# Side-chain swaps in a minibinder against UPF0102 protein HEAR0176

The target is the UPF0102 protein HEAR0176. The site considered here combines one face of a helix with neighbouring strands and loops.

Target sequence: MRLPTFLKRPRTARQIVGQMGEDEALRYLQKQGLALIERNFRCKGGEIDLVMQDGDTLVFVEVRKRADKNHGGAAASVTPEKQKRLIVAAHIFLQRYKMPPACRFDVIAIDATEMNWLKNAIES

The binder is a helical minibinder of 72 residues.

Starting sequence: MPKVSDEVFEGYIQQAERQGPRSFAFLMLVLAADEGELSRAQLERYAEFLERHADDPRQRRLLAKVRARLAQ

This is the structural model for those sequences.
Amino acid sequence: MRLPTFLKRPRTARQIVGQMGEDEALRYLQKQGLALIERNFRCKGGEIDLVMQDGDTLVFVEVRKRADKNHGGAAASVTPEKQKRLIVAAHIFLQRYKMPPACRFDVIAIDATEMNWLKNAIES
Amino acid sequence: MPKVSDEVFEGYIQQAERQGPRSFAFLMLVLAADEGELSRAQLERYAEFLERHADDPRQRRLLAKVRARLAQ
């Protein structure tokens, strides 16, 4: 069975995006022009799912699935506790830079059928 | 959370000046202040920044907190 591989149905690619997590978020962001810097950065006090580059801006990305953390419609909002963990992790990640570059926090919210990219999702 | 060097602190202040009090750099300053990682001199600079952006009630609350710490 020599795959006529992956090409067949555009539907399959969309289904994968709608049903998968971080890998599909990464591919989506790369298709939008962002470059991967690092995945699954972990430190004491926090973690970041994806660190991406968007032009001159470093983008810290949290990937959320409907069933991962909350049952009730938290697709767009990050809990205060998770927000703190993201901010701490970003601070530690930035120690590798002499001067902090321009940065932002984005959220990719995934439900059964859609992937929503929420830019600057962690500000006041 | 590690101490904030003067170089990194100044970078956050400059970025927050350009991007406003809802930016990433401002979030870093808020966290560092809350965790006690800013020196007294850095807190004074941070208070000056908050004063320039004190038209927002949240920024006024933060400023009051910083001023209380500086009065100690």

On the target, the helix presents K84, I87, V88, A90, H91, I92, L94 and Q95, the strands supply F60, C103, R104 and F105, and the loops add K98 to P100 and I122 to S124. The starting binder meets this surface mainly through helix 2, with further contacts from its N-terminus, helix 1, the loop residue R22 and helix 4.

None of these binders has been made or assayed, and all structures and binding effects are computed. Each mutant is compared with the parent, meaning the best design up to that point.

## R to Y at position 22

Swapping R to Y at position 22 is predicted to make the binder inferior to the parent at binding the target. R22 lies in a binder loop against target E123, where a positive side chain suits an acidic neighbour. Tyrosine gives up that charge, but the mutant cannot be placed reliably on the target, so this explanation is tentative. R22 stays.

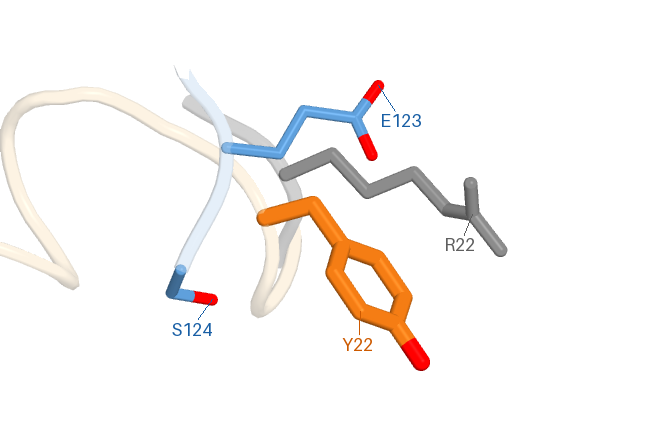
R to Y at position 22 near target E123 and S124, with the old side chain in gray, the new one in orange and target residues in blue. Throughout, dashed lines are the polar contacts of just the one model drawn; the description keeps to bonds found in a majority of the models.

## A to R at position 41

With A to R at position 41, binding is expected to stay level with the parent. Neither side chain at this helix 3 position keeps in contact with the target, which probably explains why the added bulk and charge matter so little. The swap is not kept.

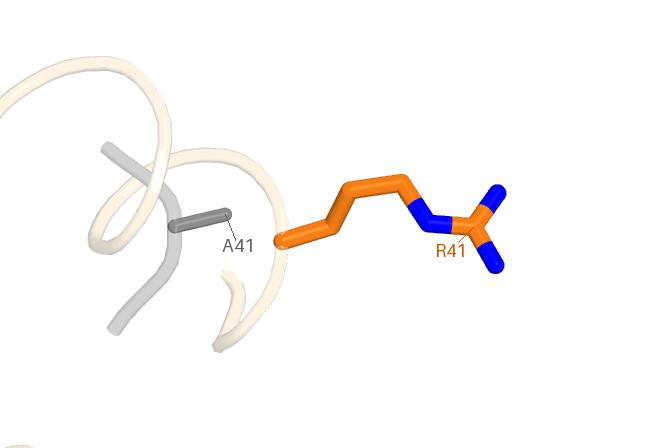
A to R at position 41, with no target residue near enough to be drawn.

## L to F at position 31

Once L to F at position 31 is introduced, the modelled interaction strengthens greatly. Both side chains reach from helix 2 to target K84, I87 and V88. As the partners are unchanged, the gain plausibly comes from fit, with the broad ring covering the two branched residues and the aliphatic stem of the lysine more fully. This mutant becomes the parent.

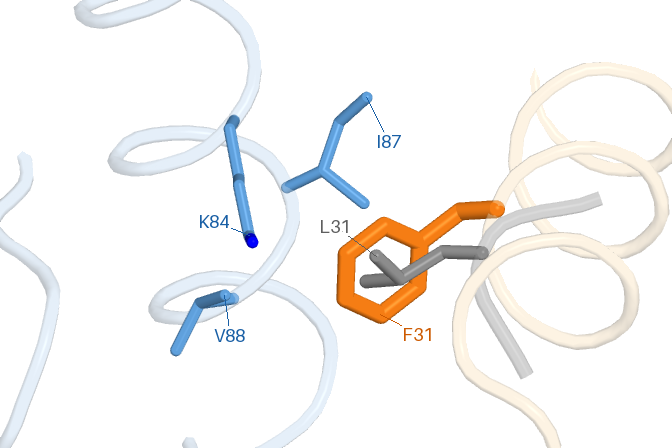
L to F at position 31 beside target K84, I87 and V88.

## F to M at position 31

The model suggests that F to M at position 31 hinders recognition of the target. Methionine keeps target I87 and reaches H91, but leaves K84 and V88. A slender, flexible chain seems a poor substitute for the ring on this helical patch, even though it is hydrophobic. F31 is retained.

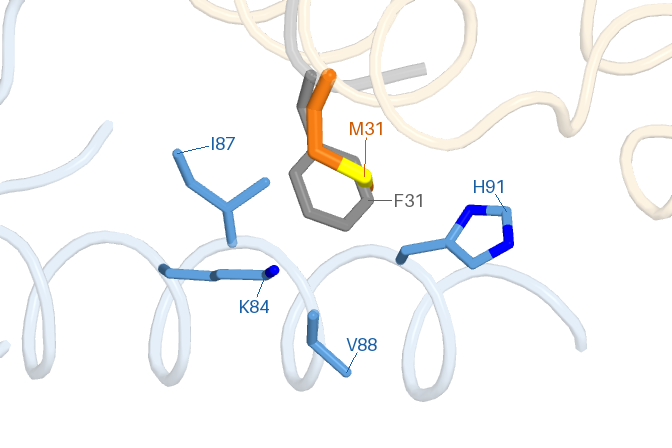
F to M at position 31 with target K84, I87, V88 and H91.

## Y to M at position 12

In predicted binding, Y to M at position 12 leaves the mutant behind the parent. Y12 in helix 1 rests against target P100, whereas methionine meets target H91. Binder E7 gains target K98, and binder V8 gains target L94 and Q95. In helix 2, however, F24 loses target L94, and L27 loses target F105 and I122. The new helix 1 contacts may therefore come at the expense of more valuable hydrophobic packing. Y12 stays.

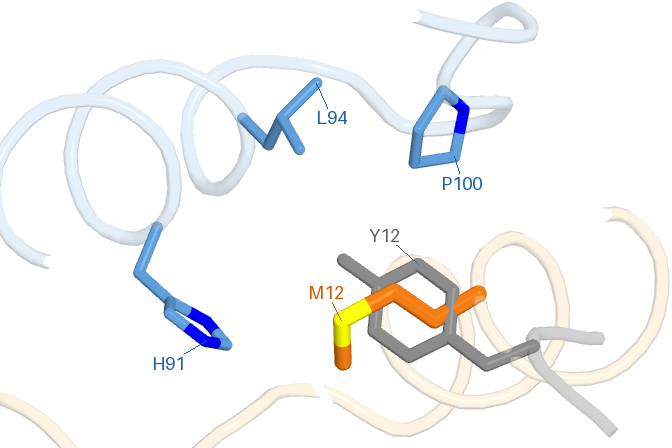
Y to M at position 12 with target H91, L94 and P100.

## R to Q at position 58

For R to Q at position 58, binding is expected to match that of the parent. R58 in helix 4 lies against target S124 and forms a hydrogen bond with it. Glutamine gives up the packing but bonds to the backbone of the same serine, so a neutral polar group appears to suffice. The parent keeps R58.

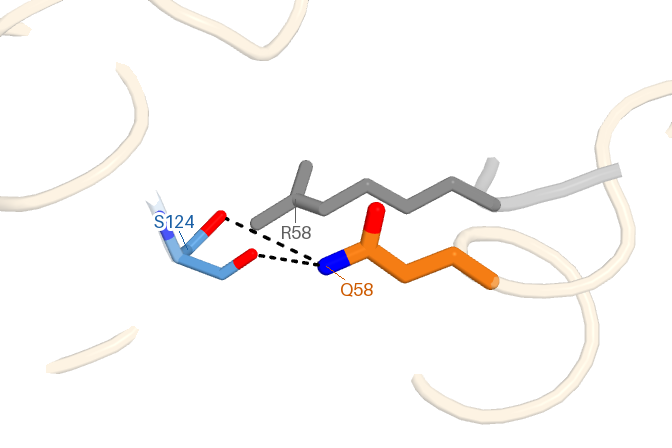
R to Q at position 58 beside target S124.

## F to Q at position 24

With F to Q at position 24 in place, the computed interaction weakens sharply. F24 in helix 2 nestles among target F60, A90, L94, C103, R104 and F105, a largely nonpolar pocket between helix and strands. A polar amide would presumably fill it poorly, although modelling yields no trustworthy bound arrangement from which to read the new contacts. The swap is dropped.

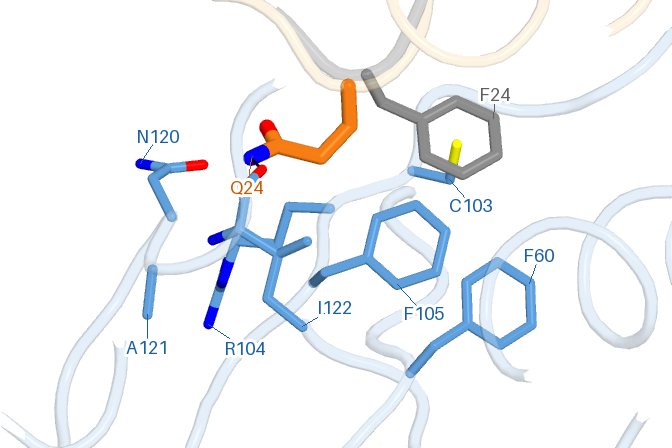
F to Q at position 24 with target F60, C103 to F105 and N120 to I122.

## F to S at position 31

Modelling indicates that F to S at position 31 impairs recognition of the target. Where the ring spans target K84, I87 and V88, the small, polar serine only grazes I87, probably leaving much of the patch uncovered. F31 remains.

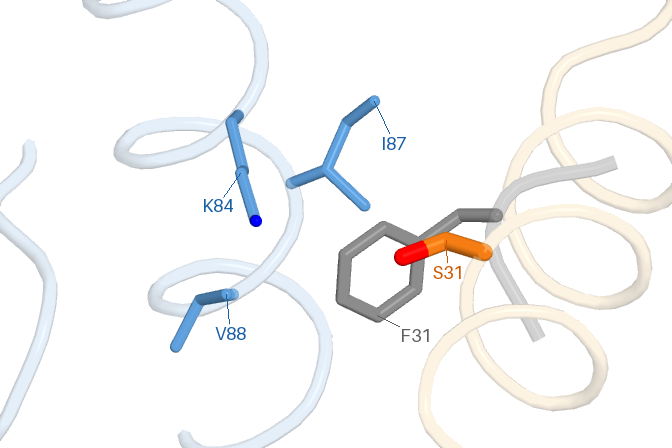
F to S at position 31 facing target K84, I87 and V88.

## F to P at position 31

Swapping F to P at position 31 is predicted to give a poorer binder than the parent. Proline holds on to target I87 but loses K84 and V88. Binder M28 shifts from target I87 to A90 and gains a hydrogen bond from its own backbone to target H91, while binder R58 gains one to the backbone of target S124. These additions apparently do not repay the loss of the ring, and proline may also strain helix 2. The parent is unchanged.

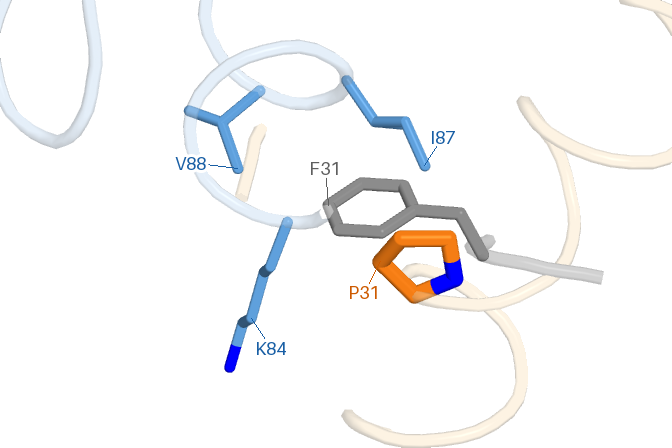
F to P at position 31 facing target K84, I87 and V88.

## L to I at position 27

With L to I at position 27, binding is expected to increase relative to the parent. Leucine at this helix 2 position touches target F105 and I122. Isoleucine keeps F105 and exchanges I122 for I87 and S124. The two residues are isomers, so shape is the likely cause: branching nearer the backbone may fit better between the target's helix and its terminal loop. This mutant, carrying I27 and F31, becomes the parent.

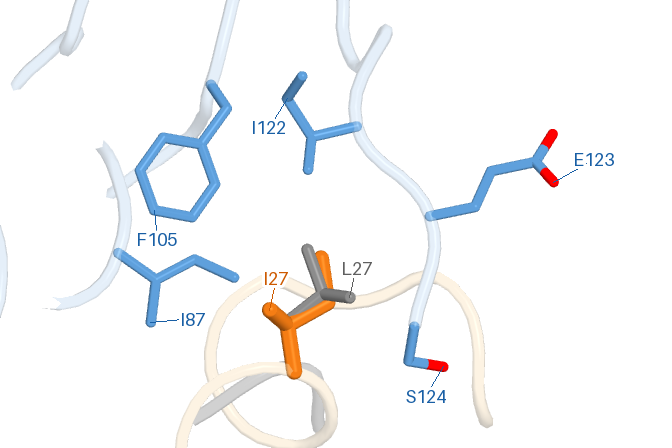
L to I at position 27 with target I87, F105 and I122 to S124.

## F to L at position 31

Once F to L at position 31 restores the starting residue, the predicted interaction becomes much weaker. In this parent F31 contacts target I87 and V88, and leucine touches both as well as H91. Binder M28 gains target F105 and binder E37 bonds to target H91, while binder P2 loses its backbone hydrogen bond to H91 and its contact with target I92. These mixed changes do not explain so large a drop, but the result agrees with the earlier comparison of leucine and phenylalanine. F31 stays.

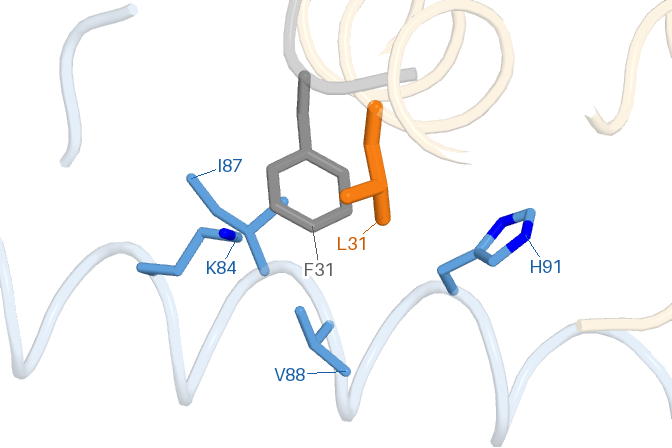
F to L at position 31 with target K84, I87, V88 and H91.

## E to L at position 37

The model suggests that E to L at position 37 greatly enhances recognition of the target. E37, in the loop after helix 2, has no lasting target contact in the parent, whereas leucine settles against target H91. Binder M28 also gains target F105, although binder Y12 loses target P100 and the backbone of binder P21 loses a hydrogen bond to target S124. Replacing an unengaged charge with a nonpolar cover for the histidine ring plausibly outweighs those losses. L37 joins I27 and F31 in the new parent.

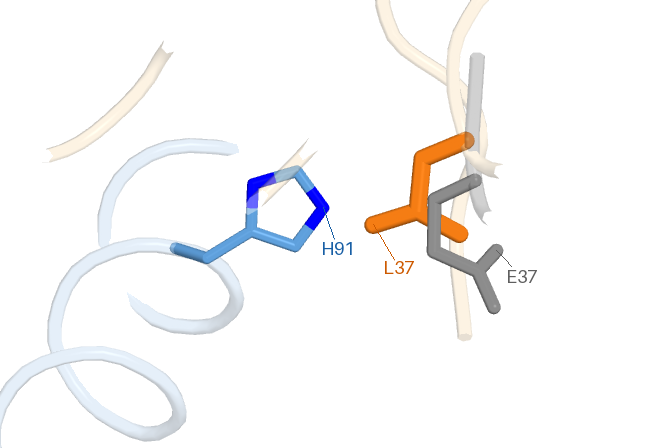
E to L at position 37 beside target H91.

## G to M at position 11

In computed binding, G to M at position 11 puts the mutant on par with the parent. G11 in helix 1 only brushes target M99. Methionine lies against both M99 and P100, but binder E7 loses its own contact with M99, so the changes may offset each other. G11 is retained.

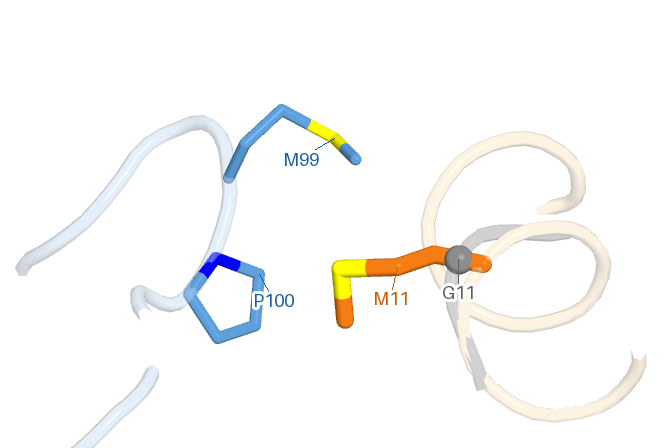
G to M at position 11 with target M99 and P100.

## F to G at position 26

After F to G at position 26, binding is expected to remain about level. F26 in helix 2 makes only glancing contact with target S124, and glycine has no persistent partner. Binder R58 also loses packing and a hydrogen bond with S124. The tolerance suggests that neither this ring nor those serine contacts contribute much. The swap is not carried forward.

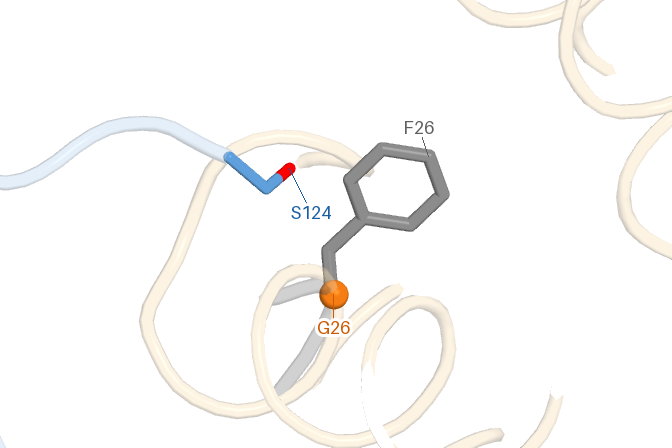
F to G at position 26 near target S124.

## F to Q at position 24 alongside I27, F31 and L37

When F to Q at position 24 is introduced into the present parent, the modelled interaction again weakens severely. Glutamine keeps target R104, touches N120 and forms hydrogen bonds to the backbone of F105 and I122, but gives up the ring's packing with F60, L94, C103 and F105. Binder I27 gains target I122, while binder R22 loses its salt bridge to target E123 and binder V30 parts from target S124. The new hydrogen bonds seem unable to make up for a vacated hydrophobic pocket. F24 stays.

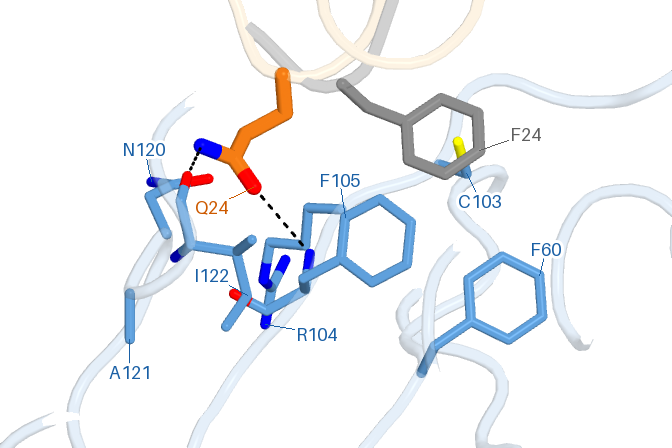
F to Q at position 24 among target F60, C103 to F105 and N120 to I122.

## F to M at position 24

Modelling suggests that F to M at position 24 hinders recognition of the target. Methionine preserves the contacts with target C103, R104 and F105 but loses F60 and L94. The penalty is milder than for glutamine, consistent with a pocket that prefers nonpolar side chains and is filled more completely by a ring. The parent keeps F24.

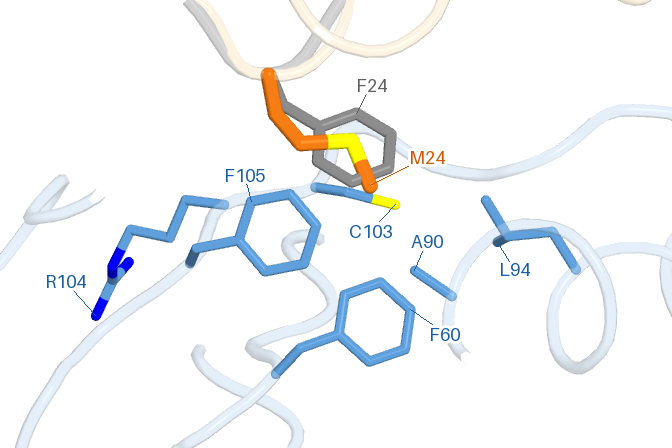
F to M at position 24 with target F60, A90, L94 and C103 to F105.

## R to H at position 58

Swapping R to H at position 58 is predicted to leave binding comparable to the parent's. Histidine keeps the hydrogen bonding to the side chain and backbone of target S124 but loses the packing against it. Binder F26 now leans on S124, and binder I27 gains target I122. As with glutamine, another hydrogen-bonding residue appears to serve about as well as arginine. The swap is not adopted.

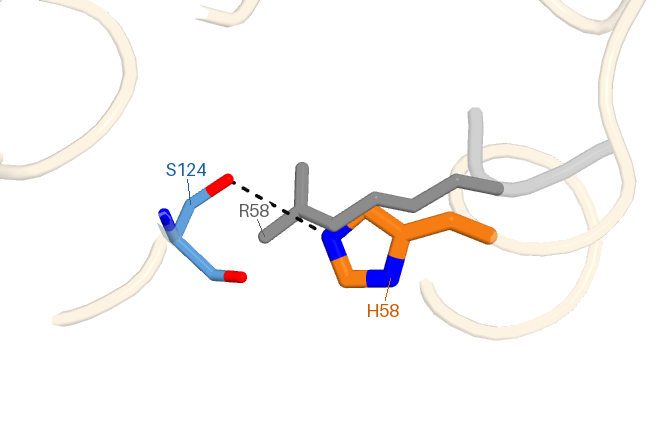
R to H at position 58 beside target S124.

## The design with I27, F31 and L37

The best design of the series combines L to I at position 27, L to F at position 31 and E to L at position 37. It is predicted to bind far better than the starting design, and its interface is modelled with confidence.

Final sequence: MPKVSDEVFEGYIQQAERQGPRSFAFIMLVFAADEGLLSRAQLERYAEFLERHADDPRQRRLLAKVRARLAQ

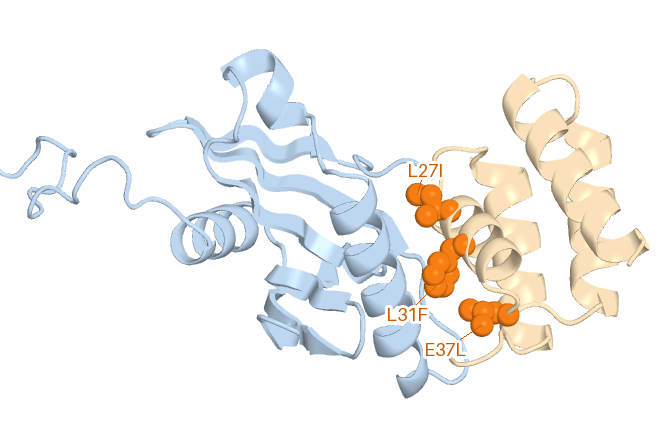
The whole final complex, with the target in pale blue, the binder in pale orange and the side chains that differ from the start as orange spheres.

## What the target wants from a binder

The predictions favor a closely fitted hydrophobic face on binder helix 2. Phenylalanine is the best residue tried both at position 24, in the pocket lined by target F60, L94 and C103 to F105, and at position 31, over target I87 and V88. Between them, isoleucine is preferred to leucine at position 27, and in the following loop leucine at position 37 suits target H91 far better than glutamate. Binder M28 and the salt bridge from binder E35 to target K84 also belong to the modelled interface, though neither position is varied.

Around this core, the predictions favor arginine over tyrosine at position 22, near target E123, and tyrosine over methionine at position 12. Position 58 accepts each hydrogen-bonding residue tried, and the swaps at positions 11, 26 and 41 make little difference. The main changes to avoid are a polar or flexible residue at position 24 and a nonaromatic one at position 31, since the contacts such mutants gain do not restore predicted binding.